Scientist: The target is single-stranded DNA-binding protein from Prevotella pallens.

Target sequence: MNKVMLIGYVGKEPEVHYYDTDQCVASFPLATTERGYTLANGTKVPDHTDWHDIVLFKNLSKYAEKYIHKGDKLYVEGRVRYRNYDDKKGIRRQVTEIYVDSLEWLATSKKNEVSNVGTDDPLPMTDNIDNFK

Starting nanobody, numbered sequentially: QVQLQESGGGVVGPGGSLRLACAFSGRTSGIQISAWFRQTPGEERDFVAAIFTLRGYTSYGDFVEGRFTITRDNAKNTVNLQMNFLKPEDTADYYCAAAERITDDGEYDYWGQGTQVTVSS

Co-folded model of the target and the binder:
């Protein structure tokens, strides 16, 4: 079994790369933070933040292009992948990536919500996702 | 647990209109996306329309051609499908669906039992 579950905040707007007419991959950093604390002897342990490279395919990549923004709080569930490559200096590097199978919104980025129902905004609805299902 | 119940189906002539409603019950605060699908006997379900909880973004199947509008009514806790300019090929069982997570394969967690729409020529 290879399973990863993370709750964190989107660090940057997603980057989307098309590799066919209608196929793309999306990526963004997700920050997870362990809250700091004080030991019994008065020693302070600071907050610790880890950055995770999130990679989205298929339906999720198109979703990220339209809807995922910096500052959003997400639950992501997927698998860990490791890639090795040689950089320009010939040094072996390893990249750790999280390939997402599903995600859930835990908090909205504050933003302007545009809707024609129940909470109408006078502005017209202009954001449609033709390939999202 | 979320339960979905469709209503508003019926018989209408070509060019007519119907409004379908999907009533949500149970714990609905976790729903990320809601949708309508349709199915004719012996065929796979076709995607009709979807609406996101966040910002109300919408998506439509190609065959809709601007004739249908999906909306959410938070006060009534319903997701509605306004269907205009109905054609005989729109005859089907219409199902609402909802999901708590957005998946890479687009699967939905909850389904209603369906409501029949018949467009007679």
């Amino acid at each position: 079994m290879n399973k990863v579950m993370l709750i964190g905040y989107v660090g940057k707007e997603p980057e989307v790369h098309y590799y066919d007419t209608d196929q793309c991959v999306a990526s963004f950093p997700l920050a997870t933070t362990e809250r700091g604390y004080t030991l019994a002897n008065g020693t302070k342990v600071p907050d610790h933040t880890d950055w995770h490279d999130i990679v989205l395919f298929k339906n999720l990549s198109k979703y990220a292009e339209k809807y995922i923004h910096k500052g959003d709080k997400l639950y992501v569930e997927g698998r860990v992948r490791y890639r090795n490559y040689d950089d320009k200096k010939g040094i072996r590097r390893q990249v750790t990536e999280i390939y997402v199978d599903s995600l859930e919104w835990l908090a909205t980025s504050k933003k302007n919500e545009v809707s024609n129902v129940g909470t109408d905004d006078p502005l017209p609805m202009t954001d449609n996702i033709d390939n999202f299902k | 647990q979320v339960q979905l119940q469709e209503s508003g189906g019926g018989v209408v002539g070509p060019g007519g209109s119907l409004r379908l409603a999907c009533a949500f019950s149970g714990r609905t605060s976790g729903i990320q996306i809601s949708a309508w699908f349709r199915q004719t006997p012996g065929e796979e379900r076709d995607f009709v329309a979807a609406i996101f909880t966040l910002r109300g973004y919408t998506s439509y199947g190609d065959f809709v051609e601007g004739r249908f509008t999906i909306t959410r009514d938070n006060a009534k806790n319903t997701v509605n499908l306004q269907m205009n300019f109905l054609k005989p090929e729109d005859t089907a069982d219409y199902y609402c669906a909802a999901a708590e997570r957005i998946t890479d394969d687009g699967e939905y967690d909850y389904w209603g039992q369906g409501t029949q729409v018949t467009v007679s020529s």

Colleague: Every structure and effect on binding here comes from computation rather than experiment.

Scientist: What does the binder mutation Tyr108→Glu do?

Colleague: Tyr108, in CDR3, rests against target Lys133. The mutant ranks worse than the starting design, which stays. No reliable pose emerges, so the cause is uncertain.

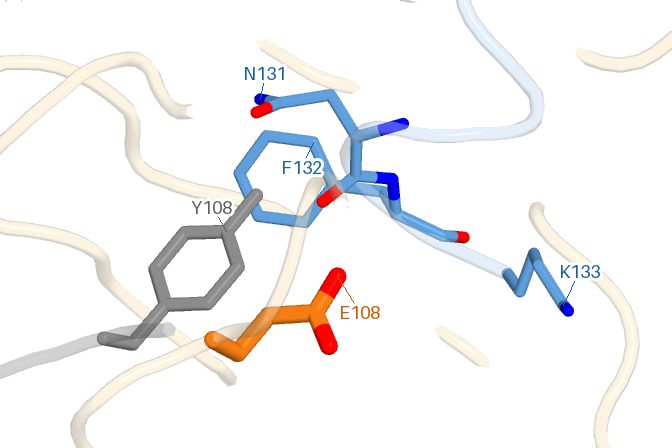
Tyr108→Glu near target Phe132 and Lys133, with the old side chain gray, the new one orange and target residues blue. In every panel, a dashed line is a polar contact in that particular model; the text counts only contacts that most of the models share.

Scientist: And Gln32→Phe, in CDR1?

Colleague: Gln32 lies against target Glu104 and hydrogen-bonds to the backbone of Trp105. Predicted binding is greatly reduced, and the binder cannot be placed with confidence. Phenylalanine's side chain cannot make that bond, which may be why.

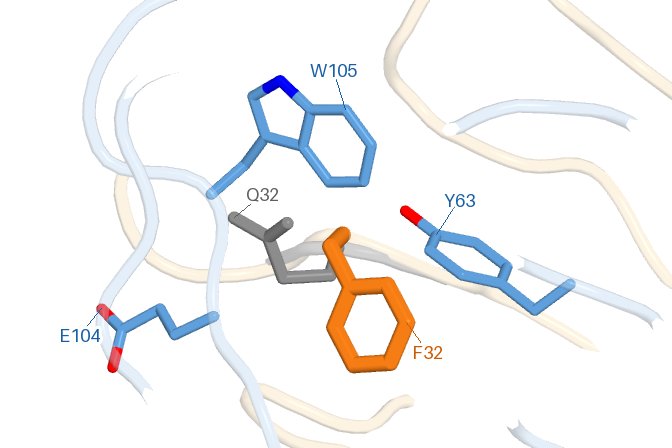
Gln32→Phe, laid onto the earlier pose, near target Tyr63, Glu104 and Trp105.

Scientist: What about Gly56→Val, in CDR2?

Colleague: Gly56 only grazes target Val114. Predicted binding is essentially unchanged, so glycine stays. Valine finds no lasting contact, suggesting a peripheral position.

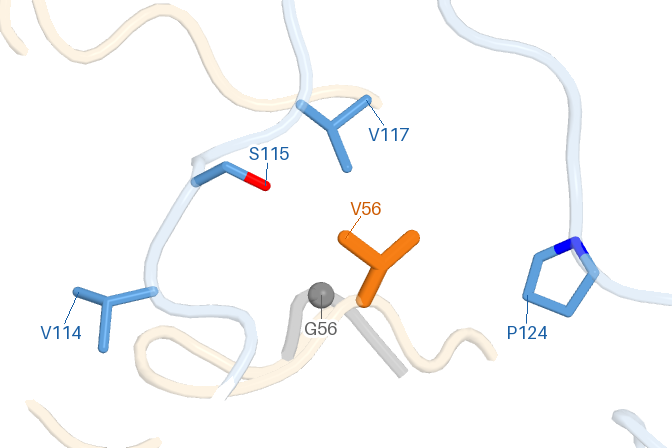
Gly56→Val near target Val114, Ser115, Val117 and Pro124.

Scientist: How does Asp104→Ile fare, in CDR3?

Colleague: Asp104 touches target Lys58, Leu60 and Asp101, and its backbone hydrogen-bonds to those of Asn59 and Asp101. Predicted binding is improved, making this the best design so far. In a shifted pose, isoleucine keeps those contacts and adds target Phe57, while binder Asp105 gains a salt bridge to target Lys58. The gain probably comes from removing a negative charge beside target Asp101 and adding hydrophobic packing.

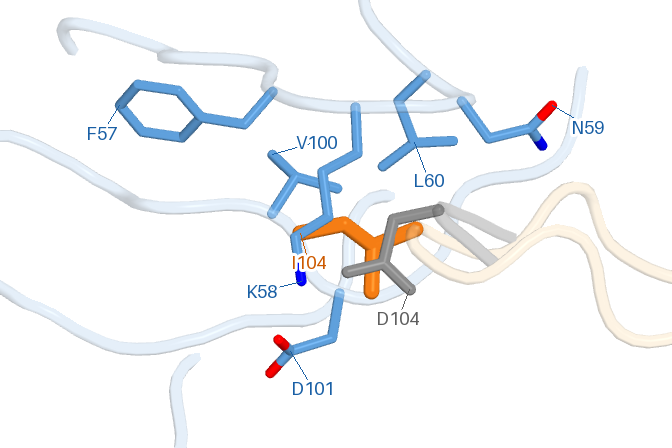
Asp104→Ile among target Phe57, Lys58, Leu60 and Asp101.

Scientist: Building on that, what does Phe52→Arg do?

Colleague: Phe52, in CDR2, sits against target Tyr63, Tyr67 and Trp105. This mutant ranks worse and is dropped. Arginine reaches the same three rings, so the contacts alone don't explain it, though a charge may be costly to bury there.

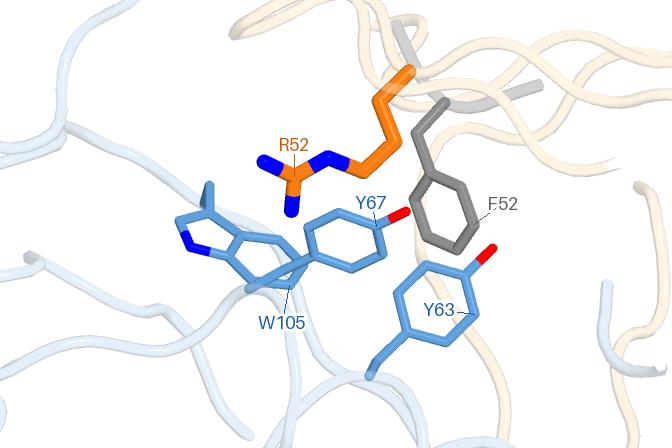
Phe52→Arg beside target Tyr63, Tyr67 and Trp105.

Scientist: Suppose Gln32→Asn, Phe52→Arg and Tyr57→Phe come together?

Colleague: Gln32 bonds to the target's Trp105 backbone, Phe52 meets the three rings, and Tyr57 in CDR2 leans on target Tyr67. The combination ranks far worse and gives no dependable pose. Shorter asparagine might miss the backbone bond, adding to arginine's cost, but the effects can't be separated.

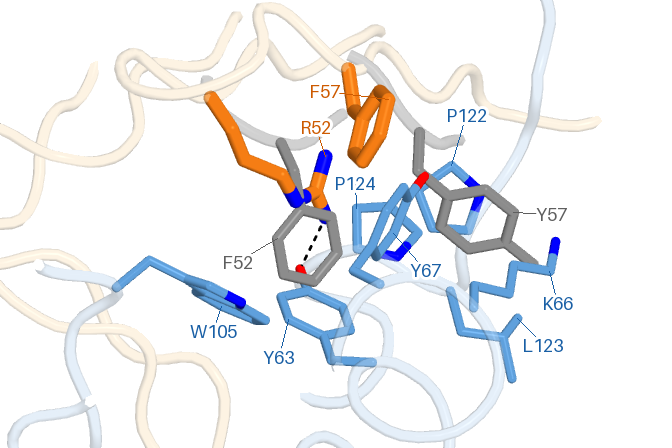
Phe52→Arg and Tyr57→Phe near target Tyr63, Lys66, Tyr67 and Trp105.

Scientist: What about Ile33→Leu, Gly56→Val and Ile104→Tyr?

Colleague: Ile33 in CDR1 brushes target Tyr63, Gly56 has no stable partner, and Ile104 touches target Phe57, Lys58, Leu60 and Asp101. Predicted binding is reduced. The pose moves, leaving Leu33 without steady contact and Val56 against target Glu113 and Val114. Tyr104 loses target Phe57, while binder Arg55 and Asp105 lose their bonds to target Thr108 and Lys58, respectively. Tyrosine may fit less well than isoleucine, though it isn't changed alone.

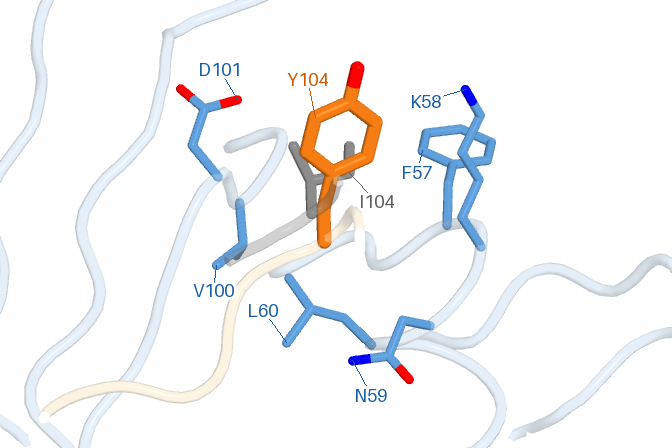
Ile104→Tyr among target Phe57, Lys58, Leu60 and Asp101.

Scientist: And Phe52→Leu, Arg55→Tyr and Asp105→Asn?

Colleague: Phe52 lies on the target's aromatic patch. Arg55, in CDR2, forms a salt bridge with target Asp72, touches His69, and hydrogen-bonds to Thr108 and the Asn112 backbone. Binder Asp105 pairs with target Lys58. Predicted binding is sharply reduced, with no trustworthy pose. Removing two salt bridges at once plausibly contributes.

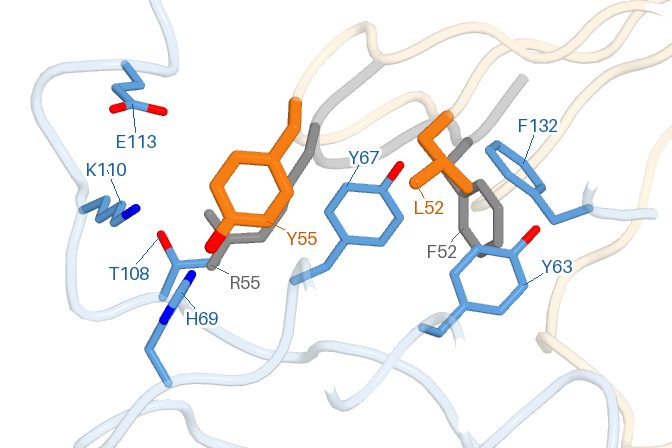
Arg55→Tyr and Phe52→Leu near target Tyr63, Tyr67, His69 and Thr108.

Scientist: What happens with Gln32→Met?

Colleague: Gln32 still touches target Glu104 and bonds to the Trp105 backbone. The mutant ranks worse. In a shifted pose, methionine touches both residues but makes no hydrogen bond, suggesting that packing cannot replace glutamine's amide.

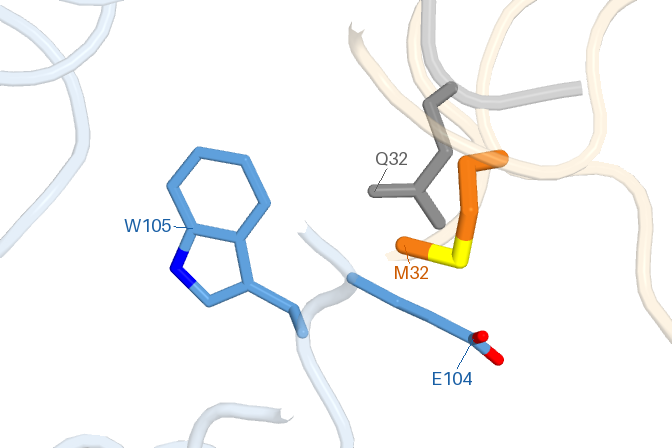
Gln32→Met beside target Glu104 and Trp105.

Scientist: And Ala50→Glu, in CDR2?

Colleague: Ala50 has no consistent contact with the target. The mutant ranks better and becomes the best design so far. Glutamate lies against target Tyr63 and hydrogen-bonds to it, so its longer, polar side chain probably supplies reach that alanine lacks. As the pose adjusts, binder Asn74 bonds to target Asp121, and binder Arg101 leaves target Tyr75.

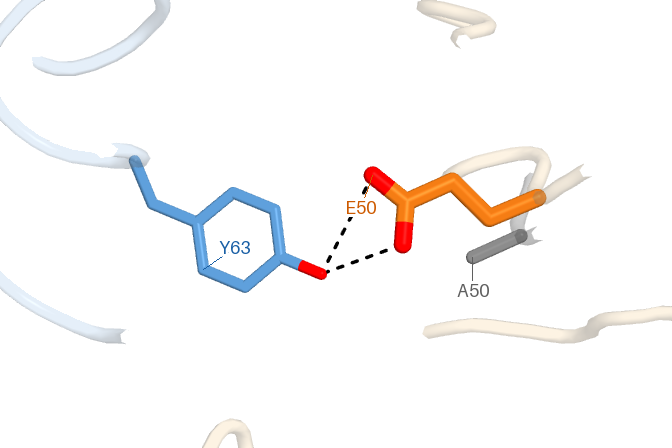
Ala50→Glu beside target Tyr63.

Scientist: From there, what do Glu50→Phe, Arg101→Thr and Ile104→Asp do?

Colleague: Glu50 bonds to target Tyr63, and Ile104 sits by target Phe57 and Leu60. Arg101, in CDR3, pairs with target Glu77 and touches Ser102 and Glu104. Predicted binding is reduced. In the altered pose, Phe50 touches Tyr63 without a hydrogen bond, Thr101 keeps only Glu104, and Asp104 loses Phe57 while returning negative charge beside target Asp101. Undoing two earlier gains likely matters, though no single mutation can be blamed.

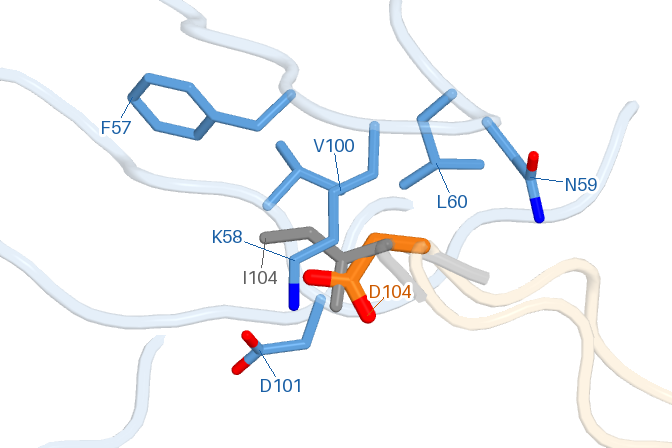
Ile104→Asp among target Phe57, Lys58, Leu60 and Asp101.

Scientist: How about Phe52→Gln, Arg55→Lys and Tyr108→Arg?

Colleague: At this point Phe52 meets the three target rings, Arg55 rests on target Thr108, and Tyr108 skims target Tyr63. Predicted binding is improved, and all three join the best design so far. Gln52 only grazes target Trp105, Lys55 forms a salt bridge with target Asp72, and Arg108 hydrogen-bonds to target Tyr63. The pose shifts, and binder Glu50 gains a salt bridge to target Lys66 and a hydrogen bond to Tyr67. This polar network may outweigh contacts lost by binder Leu54 and Asn74, but the credit belongs to the set.

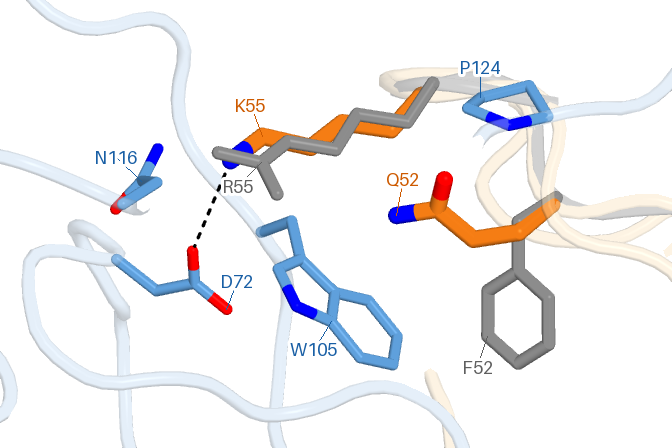
Arg55→Lys and Phe52→Gln near target Asp72 and Trp105, with the old binder laid onto the new pose.

Scientist: What does Glu50→Ala do now?

Colleague: Glu50 engages target Tyr63, Lys66 and Tyr67. The mutant ranks far worse, and its placement is uncertain. Alanine can make none of those polar bonds, so glutamate appears to have become an anchor.

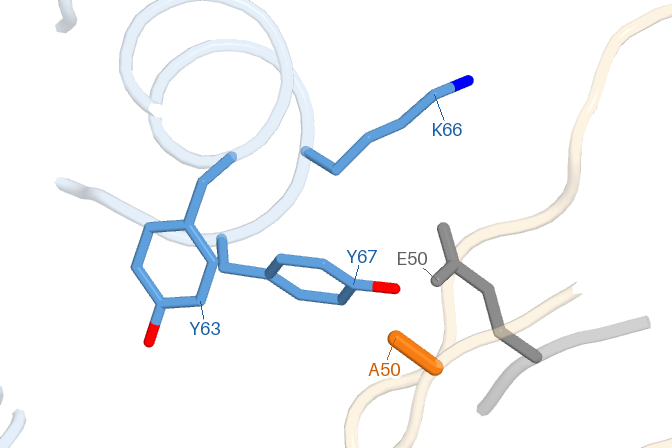
Glu50→Ala beside target Tyr63, Lys66 and Tyr67.

Scientist: And Thr103→Ile, in CDR3?

Colleague: Thr103 hydrogen-bonds through its backbone to target Asn59. Predicted binding is reduced. That bond survives, but the binder moves. Despite some new packing elsewhere, its Glu50 loses target Tyr63 and its Arg101 loses target Glu104, so the cost may be indirect.

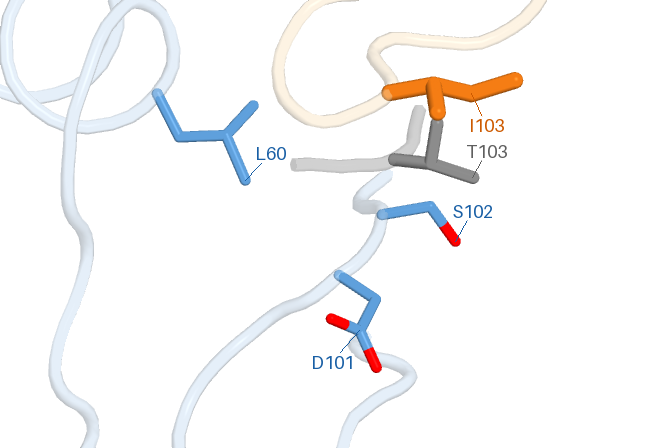
Thr103→Ile near target Leu60, Asp101 and Ser102.

Scientist: What of Tyr57→Gly, Thr103→Ala and Gly106→Phe?

Colleague: Tyr57 lies against target Tyr67 and His69. Thr103 bonds to target Asn59, which Gly106 in CDR3 just brushes. This mutant ranks far worse. Gly57 scarcely reaches Tyr67, Ala103 keeps the bond and adds target Ser102, and Phe106 gains nothing. The shifted pose also breaks binder Ser59's hydrogen bond to Tyr67. Losing the Tyr57 ring is a plausible cause, though not an isolated one.

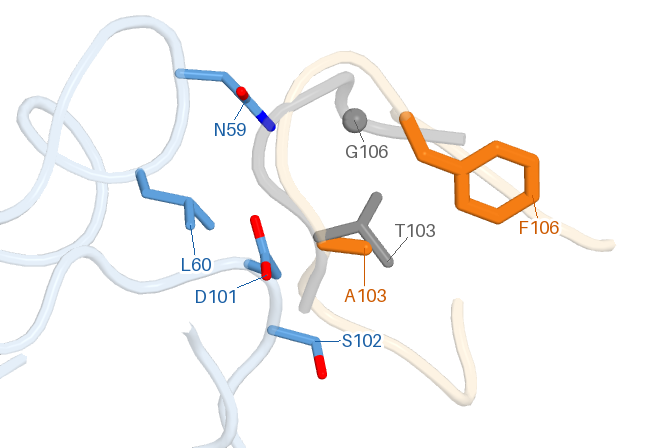
Thr103→Ala and Gly106→Phe near target Asn59, Leu60, Asp101 and Ser102.

Scientist: How does Ala99→Gly fare?

Colleague: Ala99, in CDR3, makes no lasting target contact. Predicted binding is reduced. Glycine makes none either, but the pose changes: binder Leu54 and Lys55 gain packing on target Trp105, while binder Arg108 loses its bond to target Tyr63. Alanine may help hold the loop's shape.

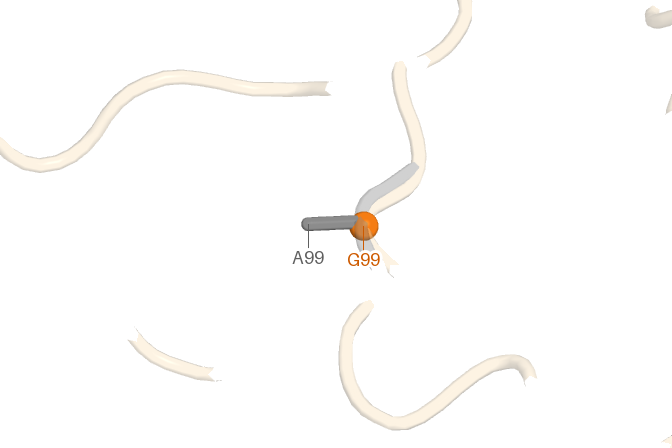
Ala99→Gly, with the old binder laid onto the new pose and no target residue close enough to draw.

Scientist: And Gln32→Lys, Ile102→Leu and Ile104→Pro?

Colleague: Gln32 bonds to the target's Trp105 backbone. Ile102, in CDR3, touches target Leu60, Tyr63, Leu103 and Trp105, pairing backbones with Leu103. Ile104 pairs backbones with target Asn59 and Asp101. Predicted binding is greatly reduced. In the new pose, Lys32 loses its hydrogen bond, Leu102 loses Leu60, and Pro104 loses target Phe57 and the Asp101 bond, as expected without a backbone NH. Binder Glu50 also loses its salt bridge. These losses probably add up.

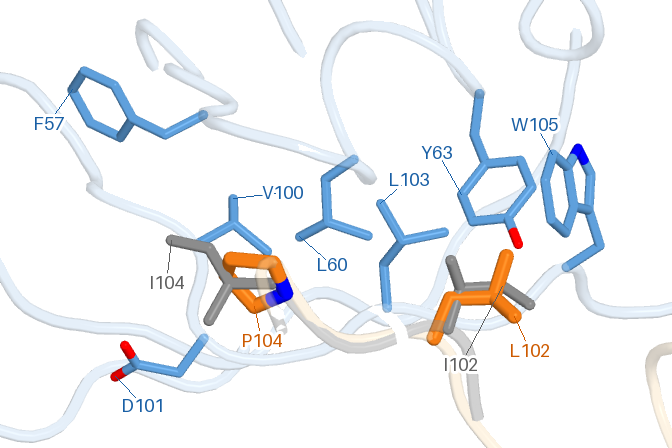
Ile104→Pro and Ile102→Leu among target Phe57, Leu60, Tyr63, Asp101 and Leu103.

Scientist: Which design is best overall?

Colleague: The one carrying Ala50→Glu, Phe52→Gln, Arg55→Lys, Asp104→Ile and Tyr108→Arg. It ranks far better than the start, with a confidently predicted interface.

Its sequence: QVQLQESGGGVVGPGGSLRLACAFSGRTSGIQISAWFRQTPGEERDFVAEIQTLKGYTSYGDFVEGRFTITRDNAKNTVNLQMNFLKPEDTADYYCAAAERITIDGERDYWGQGTQVTVSS

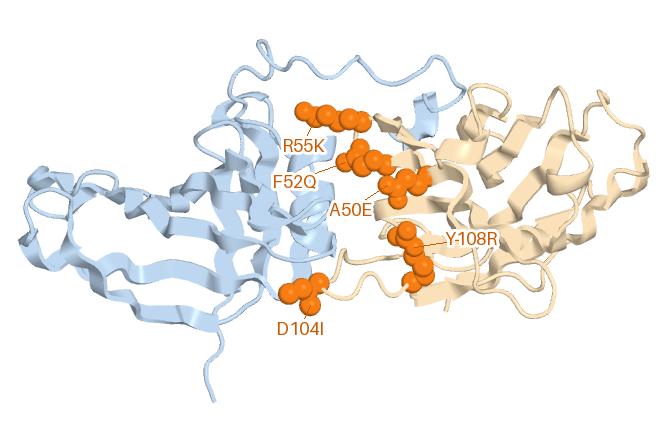
The final complex, with the target pale blue, the binder pale orange and side chains that differ from the start as orange spheres.

Scientist: So what does this target want from a binder?

Colleague: The predictions favor a CDR3 whose backbone pairs with target Asn59, Asp101 and Leu103, with isoleucines at binder positions 102 and 104 covering the hydrophobic surface around target Phe57 and Leu60. They favor glutamate at binder position 50, facing Tyr63, Lys66 and Tyr67 on the target helix, and glutamine at 32, reaching the target's Trp105 backbone. Binder Gln52, Lys55 and Arg108 are supported as a group, and the Tyr57 ring looks worth keeping.

They disfavor a negative charge at binder position 104, hydrophobic replacements at 32, arginine at 52, glutamate at 108, isoleucine at 103 and glycine at 99. Tyrosine and proline at 104 also look unfavorable, although both appear only alongside other mutations.